The starting design was a nanobody with its CDR2 against the strands of the target, a dephospho-CoA kinase from Eubacteriales, and its CDR3 along neighbouring helices. All structures and binding effects here are model predictions, so experiments might show something different.

Target sequence: MITVAITGGIGSGKSTVTEYLISLGFIVVDADAISRQMTAPAGDAIPYIREHFGSSYILEDGSMDREAMRALVYTDSKALKILEKGTTEAVIQRIDKIKSDALNSGFKVIFFDIPLLFEKNQQDNYDFVWLITADYNTRLKRVMLRDAIDKESIEKIMQVQKTDDFKKKEADIIISNDGTLDELYTSIDKILKNCSLL

Starting nanobody: DVQLVESGGGLVQPGGSLRLSCAASGDIFRSYEMGWYRQAPGKQRELVATIDKYGQPYYADSVKGRFTISRDNAKNTVYLQMNSLRPEDTAVYYCNADTGYSILYSLEYWGQGTLVTVSS

Here is the predicted structure of the unmutated complex.
């Protein structure tokens, strides 16, 4: 079973890539959704949170108090590392189950959508990393038109992401999304054929 | 803002079926993870099922094989098909929508709930 992490900054068009892979019959999983489930009511990481941070970080519905935790880890990098360790372990166990189920269904590859892969230092958890890129102005235009969000709000989101130069160095495959949909799909088809997945 | 309105709850006999619906308002439904949670009187809220933006479902062990979650992005609606219902499934069922870039910076919304009663 091969695991591929797909990442890219806001406006890179990563969703176009993931939707195309789904249309070809591949499994794509939202890894951020898995992470959020770990700290939702009765989430797999809740006992860990209670043990290491205390019951004051657990809301009445059994979920983690995200606001309180955010305030803590903003000023305490040790707390952030503790939080990330427990939630990452829970996610890995869930991914192993997903891999087992997919293997039993005859799949050879699973794609994981992970927008902040490099920012979370999770690239080593996957067999291959695909980076979806586009130039800054193309990304800005796409997000402003698609989401009706002003430029300043988009630039704040982009400021918290690692640079494209860093990501390009660390990725196994770089897919540029600066052209047409047909050009993008052709690039993806070539990569899939080279990996014997088409 | 996203508003969630559940429907389809009611009284059903053990072994029966119900289909819950959750209509979401807002233009960004496609990017949300959608889910169903339930809370019985005197109990903590617990996960029933989720479905991510790519249609990948997750089920609590207690409902696997009996419940099916699905989404219709064109109608901004998520469904929960509940088959082989048991008295232990009696609860208020809440629709949930969640999105975000990390576990710390997420946006979540909850519906008001719909009551499901399973009794003879």
């Amino acid at each position: 079973m091969i695991t591929v992490a797909i990442t890219g900054g806001i406006g890179s068009g990563k969703s176009t890539v993931t939707e195309y892979l789904i249309s070809l019959g591949f499994i794509v999983v939202d890894a951020d959704a898995i992470s959020r489930q770990m700290t939702a009511p009765a989430g797999d990481a809740i006992p860990y949170i209670r043990e290491h941070f205390g019951s004051s970080y657990i809301l009445e519905d059994g979920s983690m108090d995200r606001e309180a935790m955010r305030a803590l880890v903003y000023t305490d990098s040790k707390a952030l590392k503790i939080l990330e360790k427990g939630t990452t372990e829970a996610v890995i166990q869930r991914i192993d189950k997903i891999k087992s189920d997919a293997l039993n269904s005859g799949f050879k590859v699973i794609f994981f959508d992970i927008p902040l892969l490099f920012e979370k230092n999770q690239q080593d958890n996957y067999d291959f990393v695909w980076l979806i890129t586009a130039d800054y102005n193309t990304r800005l235009k796409r997000v402003m038109l698609r989401d009706a969000i002003d430029k300043e709000s988009i630039e704040k989101i982009m400021q918290v992401q690692k640079t494209d130069d860093f990501k390009k160095k660390e990725a196994d495959i770089i897919i540029s999304n600066d052209g047409t949909l047909d050009e993008l799909y052709t690039s993806i088809d070539k990569i899939l054929k080279n990996c014997s997945l088409l | 803002d996203v508003q969630l309105v559940e429907s389809g709850g009611g009284l059903v006999q053990p072994g029966g079926s119900l289909r819950l619906s959750c209509a979401a308002s807002g233009d960004i439904f496609r990017s949300y993870e959608m889910g169903w949670y339930r809370q019985a009187p005197g109990k903590q809220r617990e996960l029933v099922a989720t479905i991510d933006k790519y249609g990948q479902p997750y089920y609590a062990d207690s409902v696997k094989g009996r419940f099916t979650i699905s989404r219709d992005n064109a109608k901004n609606t998520v469904y929960l098909q509940m088959n082989s219902l048991r008295p232990e499934d009696t609860a208020v069922y809440y629709c949930n929508a969640d999105t975000g870039y990390s576990i710390l910076y997420s946006l979540e919304y909850w519906g008001q709930g719909t009551l499901v009663t399973v009794s003879s």

Numbering runs sequentially along each chain, without an antibody scheme. In the starting pose, the binder's Y54 lay against target T18, I22 and V28, while its K53 paired with target D113. The binder's E33, D98 and E108 formed salt bridges with target R36 or R66, and its I103 and L104 both touched target L83. Each design was built on the running best and compared with it, and every swap named is in the binder.

The first design, T99D in CDR3, performed about the same in silico. The threonine had only grazed target R36, and the aspartate did no more. An acid near an arginine can look promising, but no salt bridge formed, and the starting design remained the running best.

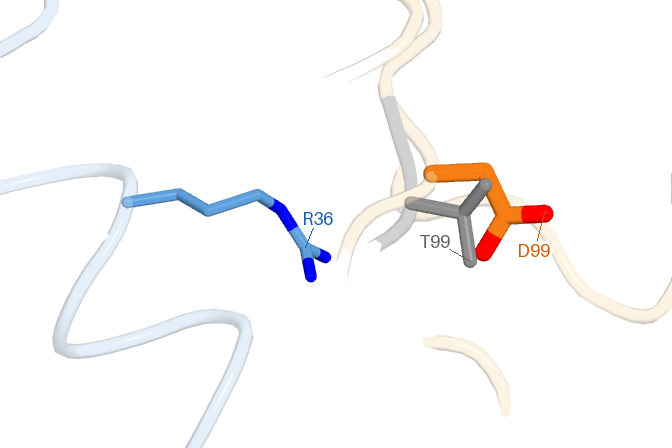
T99D beside target R36, with the old side chain in gray, the new one in orange and the target in blue. Throughout, dashed lines are the polar contacts of just the one model drawn; some don't hold up in repeat predictions, and the text doesn't count them.

E33D in CDR1 together with G100E in CDR3 was far less likely to bind, by the model. E33 had formed a salt bridge with target R36 and a hydrogen bond with Q37, while the backbone of G100 also bonded to R36. The new design could not be placed reliably, so there were no new contacts to interpret and neither swap could be singled out. Both were dropped.

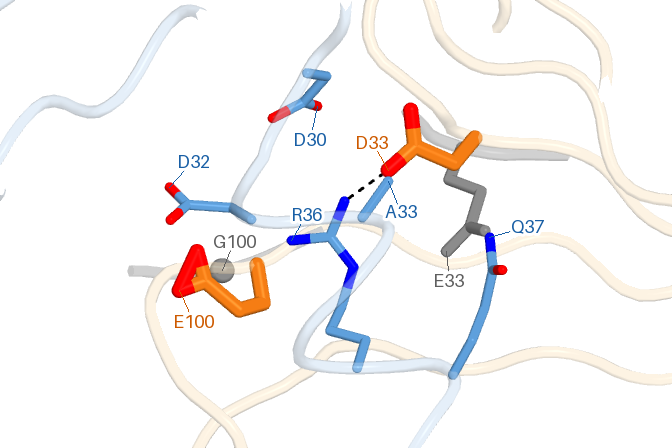
E33D and G100E, shown with target D32, A33, R36 and Q37.

G100H, alone in CDR3, left predicted stability essentially unchanged. The histidine traded the backbone bond to target R36 for contact with that residue and a hydrogen bond to R66. The pose moved, and the binder's Y37 left target A40 and P41. Gains and losses may have cancelled, and glycine stayed.

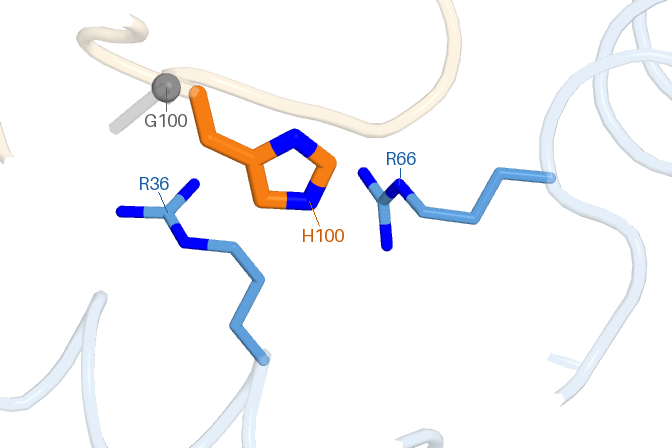
G100H with target R36 and R66.

The CDR3 pair D98E and T99Y outperformed the running best in silico. The longer E98 kept the salt bridges to target R36 and R66 and also lay against R36. Y99 reached target I149, offering a ring to a hydrophobic side chain that threonine had not engaged. The nanobody repositioned, bringing its I28 against target R146 and D147 while its Y37 left A40 and P41. The credit cannot be divided between the swaps, and both went into the new running best.

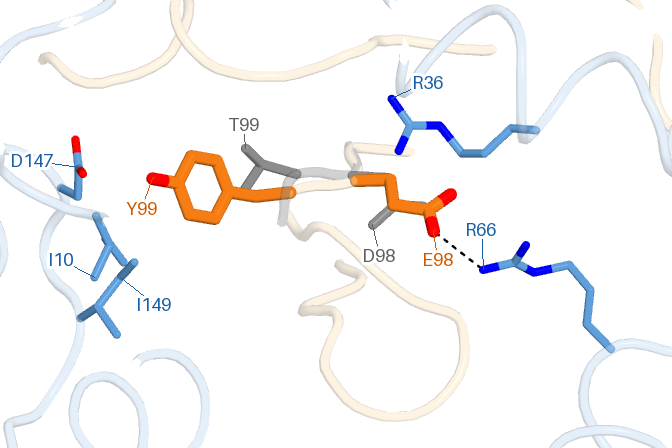
D98E and T99Y with target R36, R66 and I149, the old binder overlaid on the new pose.

Y54N in CDR2 plus L107F in CDR3 was predicted to destabilize the complex severely. Y54 had covered target T18, I22 and the V28 to D30 stretch, hydrogen bonding to T18 and D113. Asparagine retained only the I22 contact and the D113 bond, plausibly because a small amide cannot cover the same surface as a ring. F107 also lost the leucine's contact with target I149, so either swap could have contributed. Neither was kept.

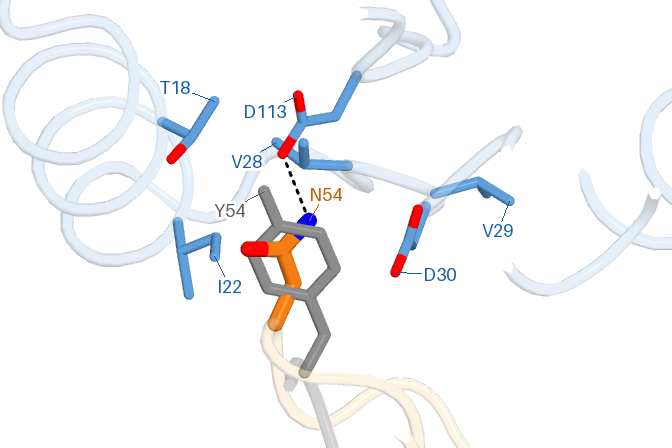
Y54N with target T18, I22, V28, V29, D30 and D113.

With Y99I and L104F, both in CDR3, the next design underperformed in silico. I99 lost target I149 and merely brushed R36. L104 had by now settled against target V73, Y74 and L80, whereas F104 kept V73 but otherwise met M69, R70 and L83. Several contacts from the starting pose returned, suggesting that the pair undid the earlier repositioning. The running best stood.

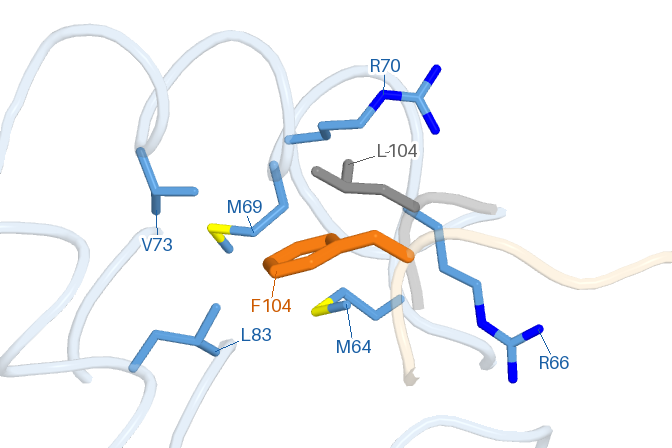
L104F with target M69, R70, V73 and L83, the old binder overlaid on the new pose.

Y101A in CDR3 was predicted to stabilize the complex. The tyrosine had touched target P115, L116 and I157, and alanine gave these up for D32. Around it, the binder's G100 bonded to target R36 through its backbone, I103 reached R66, and E108 paired with R70. One reading is that the bulky ring had kept the rest of the loop from seating well. This became the running best.

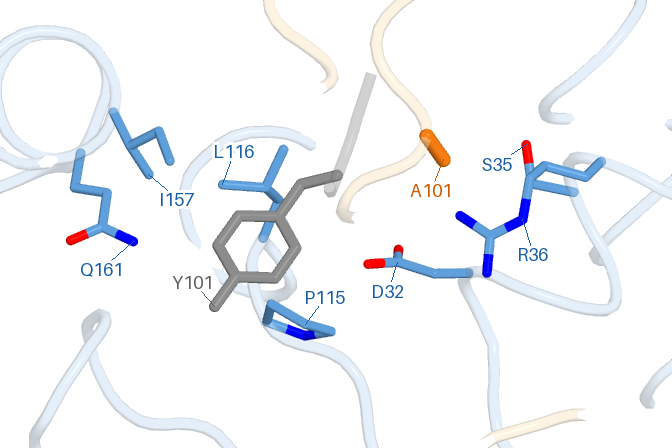
Y101A with target D32, P115, L116 and I157.

S31R in CDR1 made binding much less likely, by the model. Serine had sat at the edge of target D147, but arginine found no lasting partner despite its complementary charge. The pose changed, and the binder's R30 lost its salt bridge to target E19. The long side chain may not have fitted where serine did, and it was discarded.

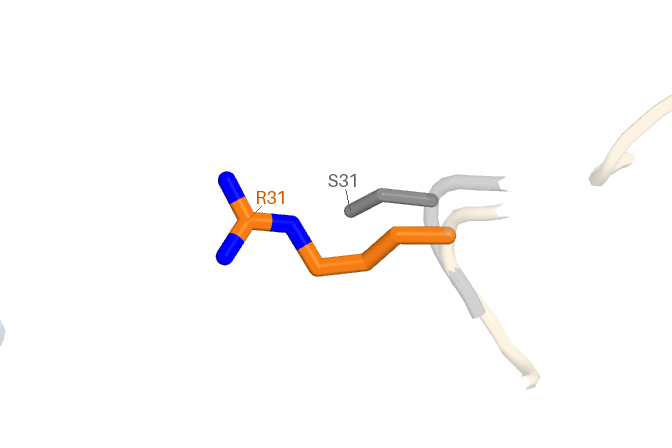
S31R with the old binder overlaid on the new pose and no target residue near enough to draw.

The conservative CDR2 swap K53R underperformed the running best in silico. Lysine had paired with target D113, close to the like-charged K14. Arginine kept both relationships and added a salt bridge to target D30. The contacts do not explain the decline, and lysine was retained.

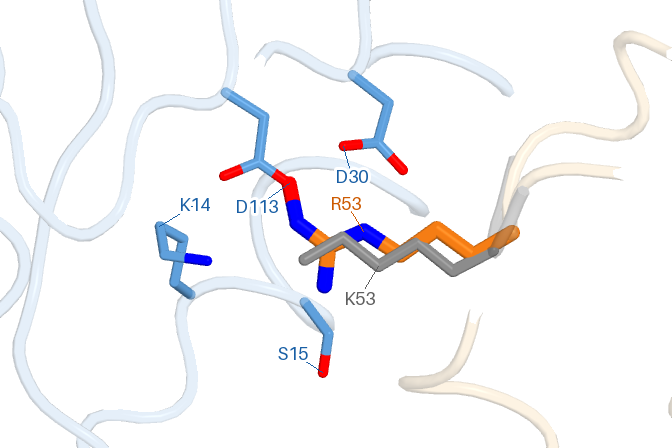
K53R with target K14, D30 and D113.

Combining Y58L in CDR2 with E98G in CDR3 gave a large predicted destabilization. Y58 had rested on target Q37 and A40 and bonded to the backbone of P41, whereas leucine touched R94 in a displaced pose. Glycine at 98 gave up the salt bridge to target R66 and most of the contact with R36. Losing either the hydroxyl-bearing ring or the acid could have mattered, and both swaps were left behind.

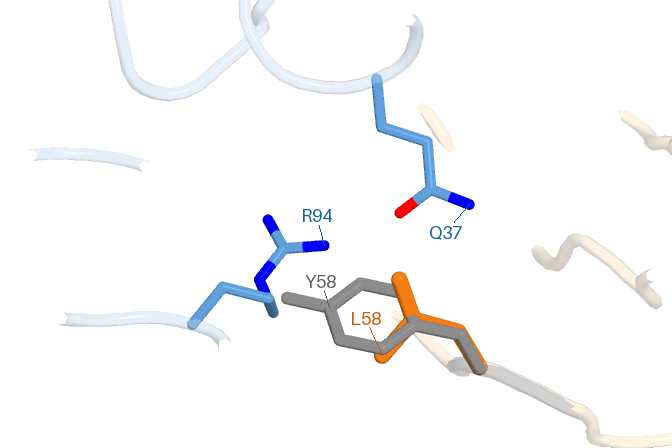
Y58L with target Q37 and R94, the old binder overlaid on the new pose.

F29L in CDR1 was more likely to bind, by the model. Neither phenylalanine nor leucine held a consistent contact with the target, and the only gain was between the binder's Y54 and target V29. Position 29 often helps support CDR1 from within, so the effect may have been indirect, though the contacts cannot establish that. The swap joined the running best.

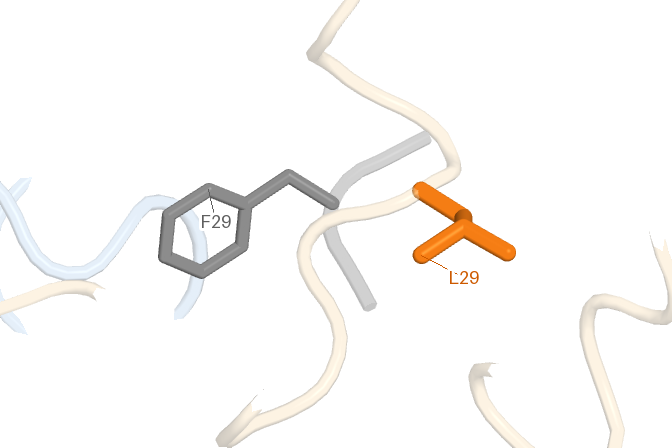
F29L with the old binder overlaid on the new pose and no target residue within drawing range.

G100M in CDR3 underperformed by a wide margin in silico. Methionine lay against target R36 but lost the backbone hydrogen bond. The binder's A101 and S102 gained contacts, while its S31 and Y32 lost their bonds to target D147. Histidine had been tolerated here in the starting design, so the cost may reflect methionine's chemistry or the way the loop now sat, more than size alone. Glycine stayed.

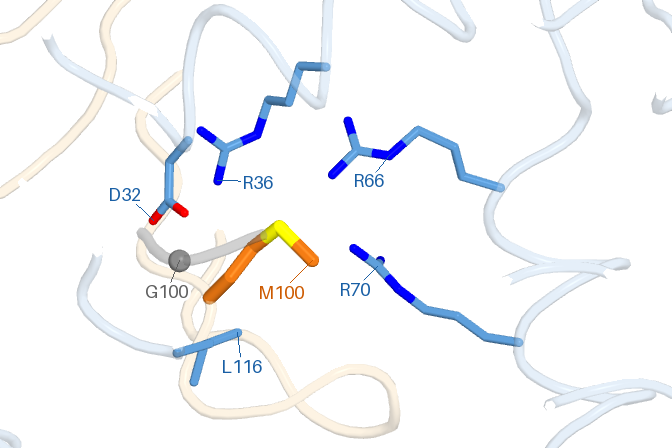
G100M with target D32, R36, R66 and R70.

For Y105L in CDR3, the prediction was a much less stable complex. Leucine kept the tyrosine's contact with target V160 and added L116. Elsewhere, CDR1 gained contact with target R146, but the binder's Y32 lost its bond to D147 and Y99 left I149. The tyrosine may have helped hold those neighbours in place, and it was kept.

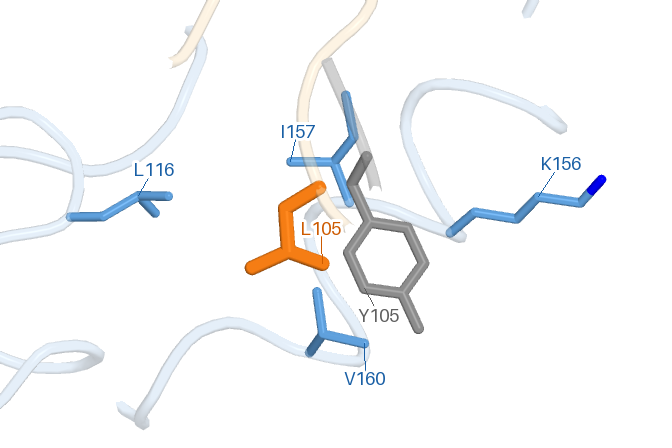
Y105L with target L116, I157 and V160.

I103Q and L107V, paired in CDR3, were far less likely to bind, by the model. I103 had nestled among target R66, R70, V73 and L83, while glutamine instead hydrogen bonded to S35 and T87 in an altered pose. The shorter V107 lost the leucine's contacts with target I149 and S153. New polar bonds apparently did not make up for the lost hydrophobic contacts, and the pair was rejected.

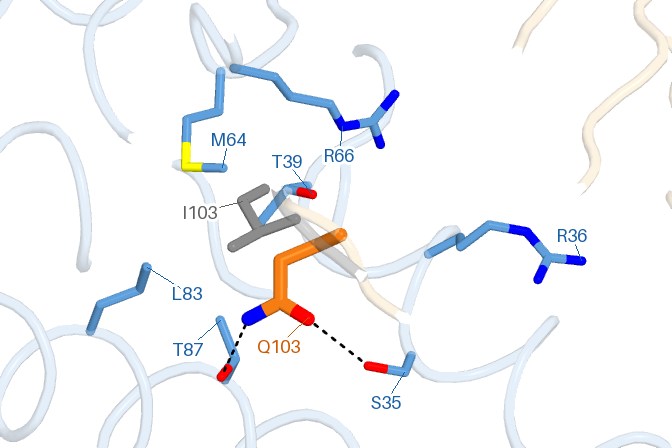
I103Q with target S35, T39, R66, L83 and T87, the old binder overlaid on the new pose.

I103K by itself was also predicted to destabilize the complex sharply. This CDR3 lysine touched target L80 and L83 but lost R66, V73 and R70, including the backbone bond to R70. The binder's neighbouring L104 came away from target V73 and Y74. A positive charge probably suits this greasy, arginine-bordered patch poorly, so the running best kept isoleucine.

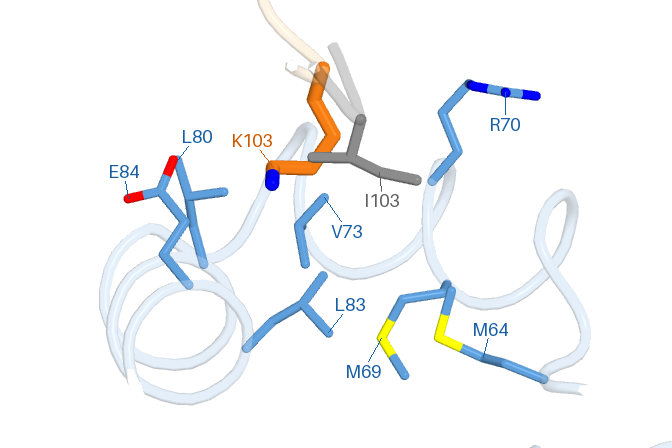
I103K with target R70, V73, L80 and L83.

L104Y in CDR3 underperformed heavily in silico. Of the leucine's partners, target V73, Y74 and L80, tyrosine kept only L80. A new bond from the binder's S106 to target R70 did not rescue it. Given the earlier design containing F104, the patch seems to suit a branched aliphatic side chain better than a ring. The swap was dropped.

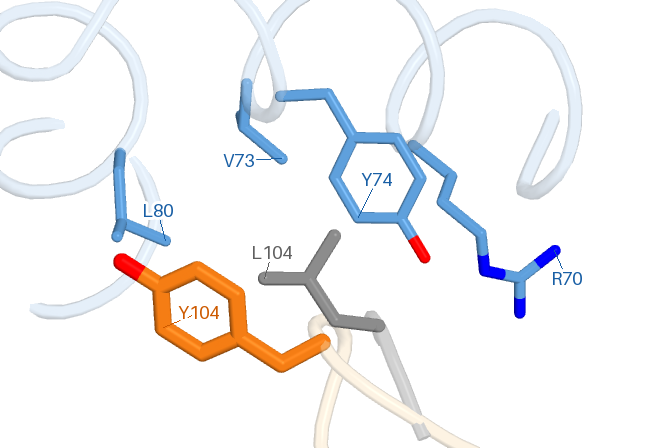
L104Y with target V73, Y74 and L80.

R30K in CDR1 lowered the modelled likelihood of binding. Lysine preserved the salt bridge to target E19 and also lay against that residue, so the contacts offer no clear reason. Arginine's broader charged group may pair better here, and it remained.

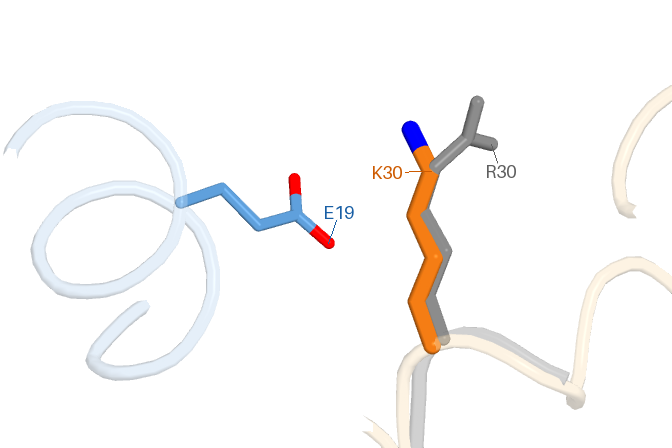
R30K with target E19.

E33N in CDR1 was predicted to destabilize the complex substantially. Glutamate had touched target A33 and formed a salt bridge with R36. The shorter, neutral asparagine still touched and hydrogen bonded to R36, but lost A33 and the charge pairing, and the binder's D52, Y54 and E98 each shed contact too. Both charge and reach probably mattered, and the running best was unchanged.

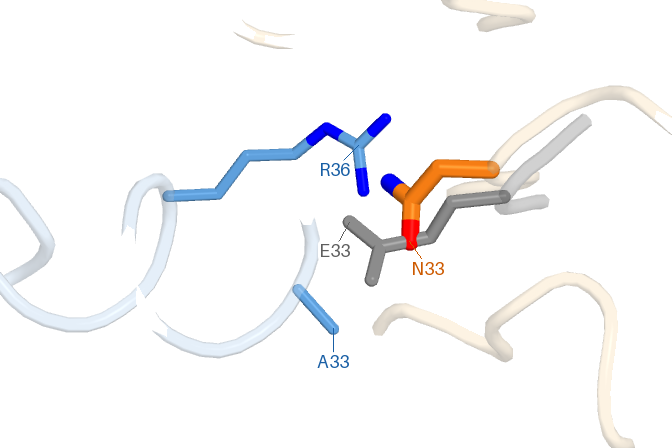
E33N with target A33 and R36.

The best design overall carried F29L, D98E, T99Y and Y101A. It far outperformed the start in silico, with a confidently predicted interface.

Final nanobody: DVQLVESGGGLVQPGGSLRLSCAASGDILRSYEMGWYRQAPGKQRELVATIDKYGQPYYADSVKGRFTISRDNAKNTVYLQMNSLRPEDTAVYYCNAEYGASILYSLEYWGQGTLVTVSS

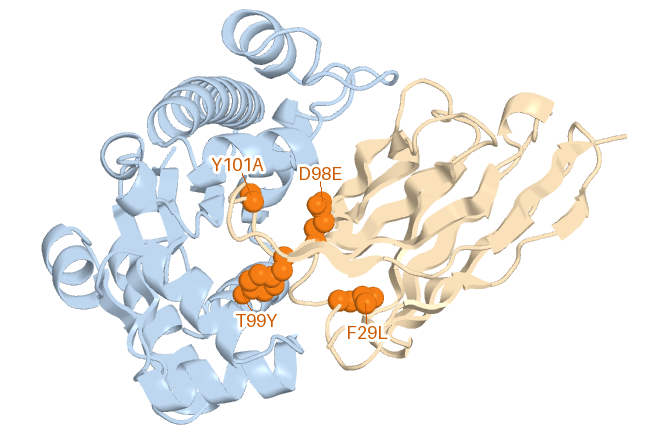
The final complex, with the target in pale blue, the binder in pale orange and side chains that differ from the start as orange spheres.

For this target, the predictions favor acids facing the arginines: glutamates at binder positions 33 and 98 against target R36 and R66, with the binder's E108 meeting R70. They favor branched hydrophobes at 103 and 104 on the target patch formed by V73, Y74, L80 and L83. On the CDR2 side, the preferred arrangement has the binder's K53 paired with target D113 and its Y54 spread over T18, I22 and V28. In CDR1, it has R30 paired with target E19, a small S31 beside target D147, and leucine at 29. Tyrosine is preferred at 105, against target V160. The binder's Y54, Y58, E98, Y99 and L107 all look worth keeping, though each was tested only alongside another swap.

The predictions also favor a compact middle of CDR3, with glycine at 100 and alanine at 101. They argue against methionine at 100, a charged or polar side chain at 103, a ring at 104, a long one at 31 and a short neutral one at 33. Even exchanging lysine and arginine at 30 or 53 carried a predicted cost. An extra local contact was a poor guide by itself, since several designs gained one and still fell behind.